Designing a nanobody against Borreliaceae TsaB

The target is TsaB from Borreliaceae, the dimerization subunit of the complex that adds a threonylcarbamoyl group to adenosine 37 of tRNA. The site spans helices, strands and loops, and mixes acidic side chains with nonpolar patches. The binder is a 124-residue nanobody (VHH). All structures here are modelled, and every effect on binding is judged from a prediction of the interface, not from an experiment.

Target sequence: MMNTLAIEYSYRTLLIYFEINDEVLSIVKYKDEINYSISVPKLFNDFVLENSIDLNQLDLLINSSGPGSFTGLRISLSFIKGLSLGLSVPFVNIPTFDVFARLVHTRADKLVLSFTAGRYFLGCYRDFRLCGGIFCFSESELFEYLDNLDSKFIIVGNGIEFVCEKLKNKFEIFSDLEPFGAVLTELGKLKYLERGRQGDDILSGPFYVRLSDAEINSHLLK

Starting nanobody: QVQLVESGGGLVQAGDSLTLSCAASGRTYSVYAMGWFRQHPGKEREFVASIILISGRTYYADSVKGRFTISRDDVKNMVYLQMNSLKPEDTAVYYCAASTYPYRSRKEEDYKYWGQGTQVTVSS

Residues are numbered sequentially along each chain, without an antibody scheme. At the start, the binder's CDR1 lies along the target loop around His105 and reaches Glu172 and Phe174. CDR2 gathers around the target's helical Glu186, while CDR3 stretches from target Glu178 to Asp22. Mutations are always in the binder, and each variant is made from and compared with the working design, the best one so far.

1. Problem: Ser55 in CDR2 hydrogen-bonds to target Glu186. What does Ser55Ile do? Solution: It is predicted to bind worse, and the starting design stays. The variant has no reliable pose, so its contacts are unknown. Isoleucine lacks a hydroxyl, and the likely cost is replacing a hydrogen-bond donor with nonpolar bulk beside a carboxylate.

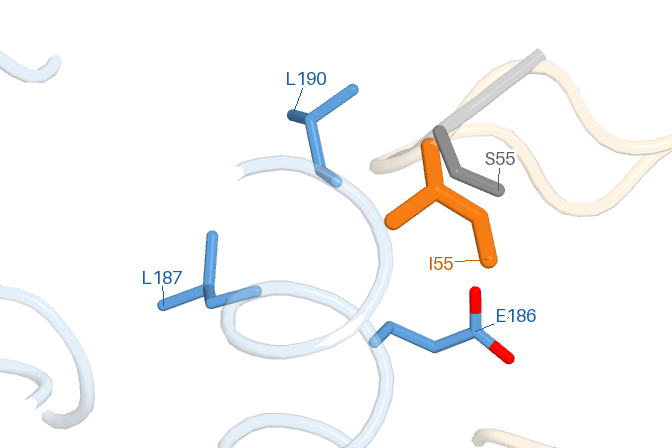
Ser55Ile laid onto the earlier design's pose near target Glu186, Leu187 and Leu190, with the old side chain gray, the new one orange and target residues blue. These views use one predicted model apiece and draw its polar contacts as dashes; only those that persist from model to model count as bonds in the text.

2. Problem: Tyr29 in CDR1 rests against target Val104, His105, Thr106, Ile154, Glu172 and Phe174. It also hydrogen-bonds to Glu172 and, backbone to backbone, to His105. How does Tyr29Arg fare? Solution: It comes out behind in the prediction and is dropped. No trustworthy placement emerges. Arginine could in principle pair with Glu172, but a flexible, charged chain is probably a poor substitute for a flat ring among so many nonpolar groups.

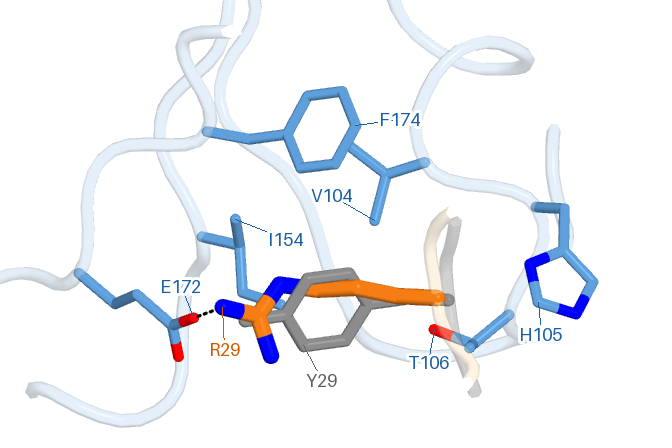
Tyr29Arg with target Val104, His105, Thr106, Ile154, Glu172 and Phe174.

3. Problem: Val31 in CDR1 only grazes target His105. What follows from Val31Asn? Solution: The mutation is expected to hurt and is not kept. The binder's position becomes uncertain, and such a faint original contact does not explain why. Valine's branched side chain may help shape the loop.

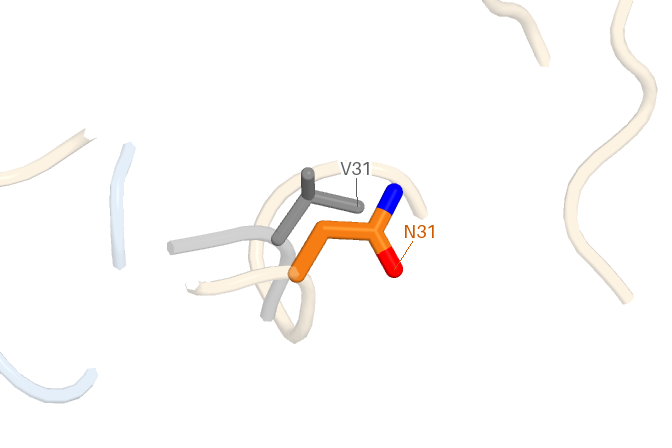
Val31Asn, with no target residue near enough to be drawn.

4. Problem: Ile52 in CDR2 leans on target Glu186. What happens with Ile52Tyr? Solution: Predicted binding is worse, so isoleucine stays. The model cannot place this variant with confidence. A long aromatic side chain may crowd the spot where binder residues 54, 55 and 57 also meet Glu186.

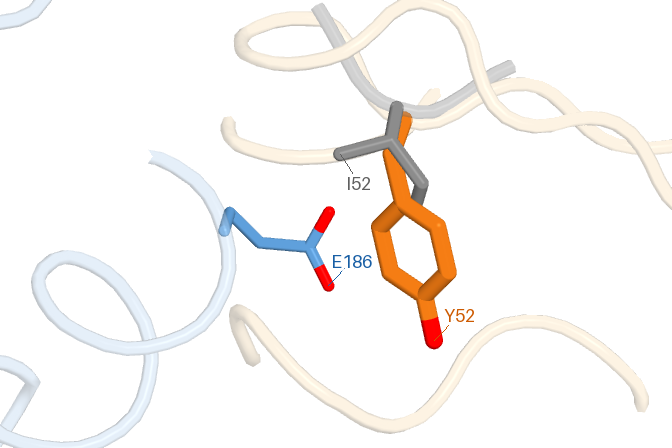
Ile52Tyr beside target Glu186.

5. Problem: Arg27 in CDR1 forms a salt bridge with target Glu172. What is the effect of Arg27Pro? Solution: This variant falls behind in the prediction and is set aside. It has no dependable pose. Proline removes the positive charge and also restricts the backbone, and either change could be responsible.

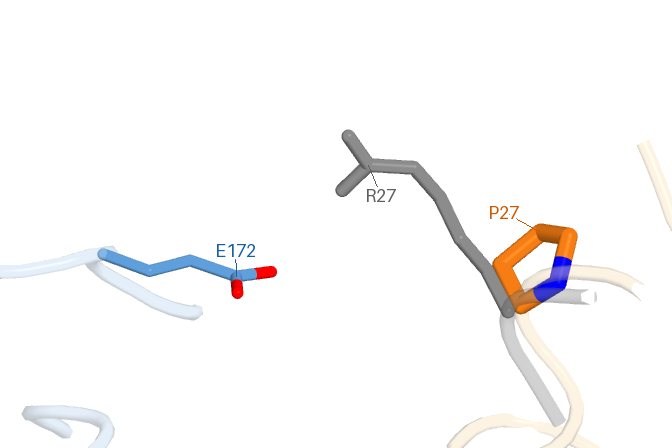
Arg27Pro beside target Glu172.

6. Problem: Arg27 pairs with target Glu172, while Tyr101 in CDR3 lies against target Glu178 and hydrogen-bonds to it. How do Arg27Asp and Tyr101Trp fare together? Solution: The pair is expected to hurt, leaving the starting design in place. The docking is again uncertain. Aspartate would bring a negative charge toward Glu172, and tryptophan trades tyrosine's hydroxyl for a larger ring system. Both are plausible costs, but this variant cannot separate them.

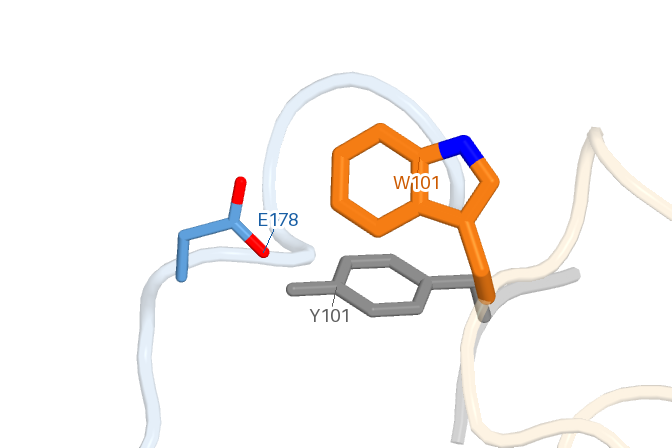
Tyr101Trp, one of the two mutations, beside target Glu178.

7. Problem: Ser30 in CDR1 just brushes target Phe174. What does Ser30Asn bring? Solution: The variant is predicted to bind far better and becomes the working design. Asn30 now sits firmly against Phe174, although binder Tyr103 loses its contact with target Glu19. The longer side chain probably fills space that serine left open, and its flat amide can lie against an aromatic ring.

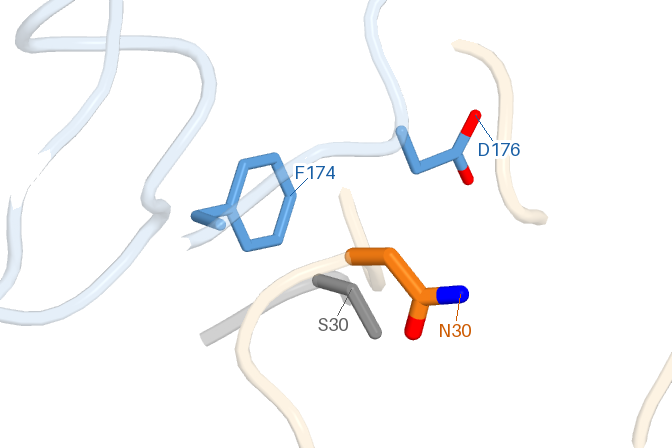
Ser30Asn with target Phe174 and Asp176.

8. Problem: Ser105 in CDR3 has no lasting contact with the target. How does Ser105Leu compare? Solution: It comes out ahead in the prediction and joins Ser30Asn in the working design. Leu105 makes no lasting contact either, but binder Ile54 now reaches target Leu187. Any benefit is probably indirect, perhaps through the shape of CDR3, and the contacts do not establish a cause.

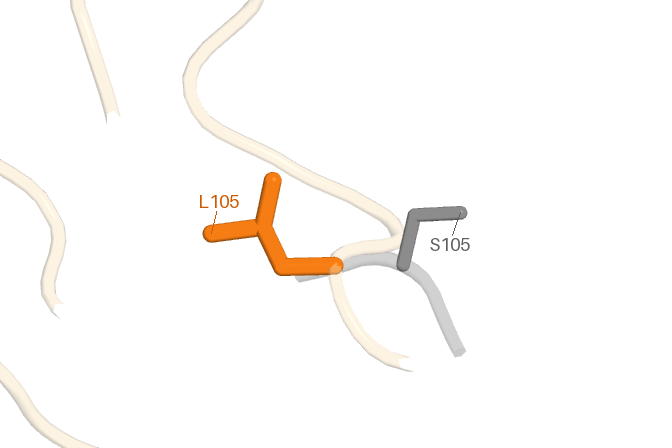
Ser105Leu, with no target residue within drawing range.

9. Problem: Arg57 in CDR2 forms a salt bridge with target Glu186 and lies close to the like-charged target Lys189. What does Arg57Lys do? Solution: It is expected to hurt, so arginine is retained. Lys57 holds no steady contact with the target, and binder Ile54 loses touch with target Leu187. Positive charge alone seems insufficient. Arginine's longer reach and broad guanidinium group probably engage the carboxylate more readily.

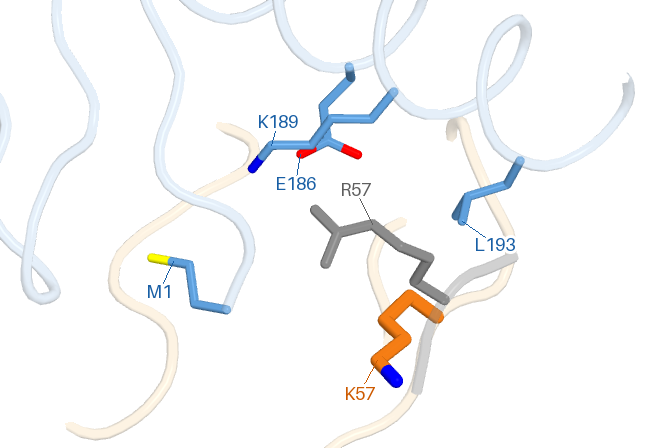
Arg57Lys with target Met1, Glu186, Lys189 and Leu193.

10. Problem: Ile54 in CDR2 nestles against target Arg102, Val183, Glu186 and Leu187. How does the isomer swap Ile54Leu fare? Solution: The prediction puts it far behind, and it is discarded. Leu54 keeps the other neighbours but misses Leu187. Binder Arg104 gains packing and a hydrogen bond to the backbone at target Asp22, without making up the difference. Isoleucine's branch near the backbone may fit this surface better, though the small contact change hardly explains so large a drop.

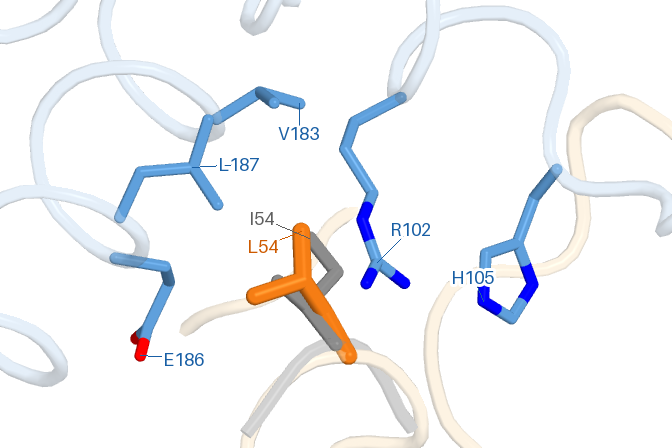
Ile54Leu with target Arg102, His105, Val183, Glu186 and Leu187.

11. Problem: Arg57 pairs with target Glu186, and Thr100 in CDR3 lightly touches target Pro179. What comes of Arg57Asn with Thr100Met? Solution: The variant is predicted to bind far worse, and neither mutation is kept. Asn57 only skims Glu186, while Met100 makes glancing contact with target Asp176 and Pro179. Losing the salt bridge is a likely contributor, as with lysine at 57, but methionine's share is unknown.

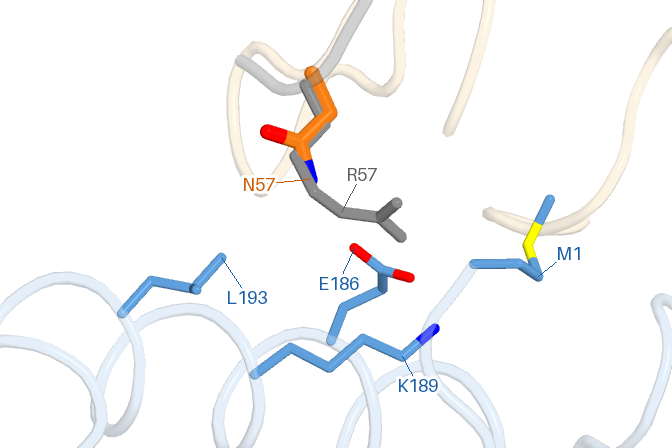
Arg57Asn, one of the two mutations, with target Met1, Glu186, Lys189 and Leu193.

12. Problem: Leu53 in CDR2 rests on target His105. What changes with Leu53Phe? Solution: Binding is predicted to be worse, so leucine remains. Phe53 still meets His105, but binder Val31 loses a backbone hydrogen bond to that residue. Binder Tyr103 leaves target Ala182, gaining contact with target Glu19 and Glu23 and a hydrogen bond to the backbone of the latter. The larger ring may nudge the whole binder into a less favorable position.

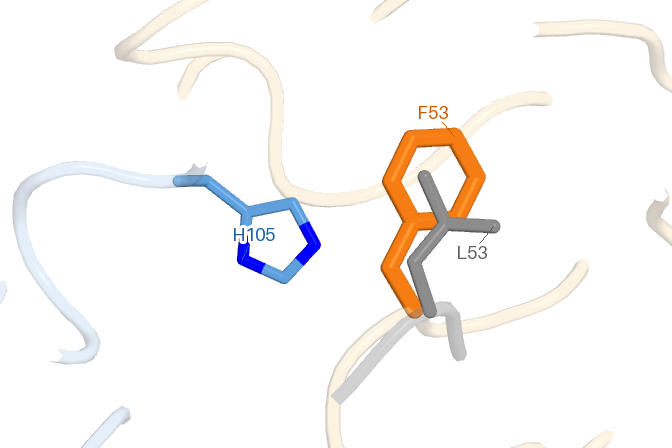
Leu53Phe beside target His105.

13. Problem: In the working design, Tyr29 lies against target Val104, Thr106, Ile154 and Phe174 and keeps its backbone hydrogen bond with target His105. What does Tyr29Phe do? Solution: The two come out about level in the prediction, and tyrosine stays. Phe29 reproduces all these contacts. Taken with the arginine variant, this suggests that the ring matters and the hydroxyl adds little in this design.

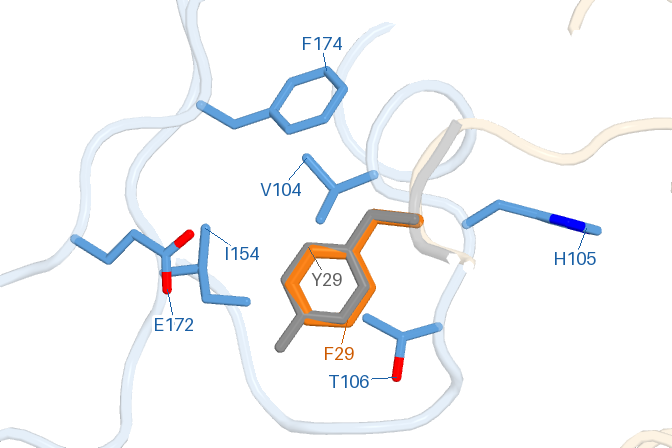
Tyr29Phe with target Val104, His105, Thr106, Ile154, Glu172 and Phe174.

14. Problem: In CDR3, Tyr103 sits against target Val24 and Ala182, while Asp110 has no steady target contact. How do Tyr103Asn and Asp110Asn fare together? Solution: The pair comes out far ahead in the prediction, and both mutations enter the working design. Asn103 hydrogen-bonds to target Tyr17 and Glu19 and packs against the latter. Binder Arg104 now rests on target Asp22 and hydrogen-bonds to it through its own backbone. Asn110 remains without steady contact. A small amide may suit these polar strand residues better than a bulky ring, but removing a negative charge at 110 could also help near an acidic site, so neither mutation can be credited alone.

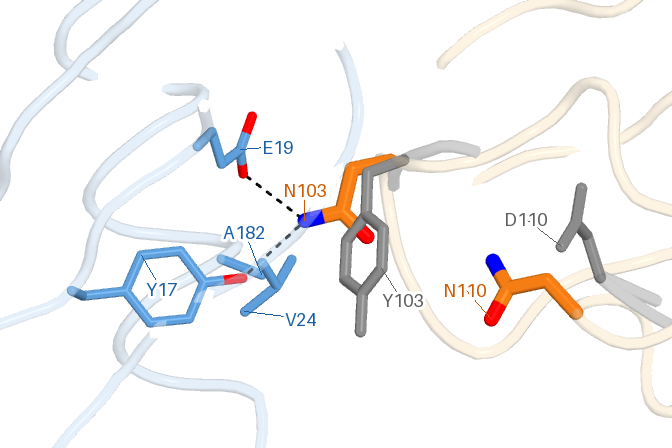
Tyr103Asn and Asp110Asn with target Tyr17, Glu19, Val24 and Ala182.

The best design overall carries Ser30Asn, Tyr103Asn, Ser105Leu and Asp110Asn. Its interface is modelled with confidence, and it is predicted to bind far better than the start.

Final nanobody: QVQLVESGGGLVQAGDSLTLSCAASGRTYNVYAMGWFRQHPGKEREFVASIILISGRTYYADSVKGRFTISRDDVKNMVYLQMNSLKPEDTAVYYCAASTYPNRLRKEENYKYWGQGTQVTVSS

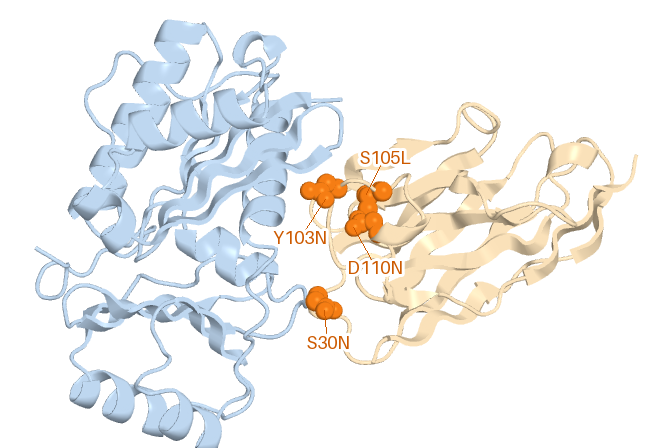
The whole final complex, with the target pale blue, the binder pale orange and side chains that differ from the start as orange spheres.

What does this target want from a binder? In CDR1, the predictions favor Arg27 opposite target Glu172, an aromatic ring at 29 on the patch around target Ile154 and Phe174, asparagine at 30 and valine at 31. Binder Tyr32, never varied, also covers target Leu103, His105, Pro179 and Val183. In CDR2, they favor aliphatic Ile52, Leu53 and Ile54, with the hydroxyl of Ser55 and the guanidinium of Arg57 engaging target Glu186. In CDR3, the favored design keeps Tyr101 on target Glu178 and places the amide of Asn103 by target Tyr17 and Glu19, alongside Asn110, with which it arrived, and Leu105, which seems to act indirectly.

The predictions argue against removing the binder's partners for target Glu172 and Glu186, putting arginine at 29, or placing aromatic bulk at 52 or 53. Even conservative swaps, leucine at 54 and lysine at 57, are expected to hurt, so side-chain shape appears to count here as well as charge and hydrophobicity.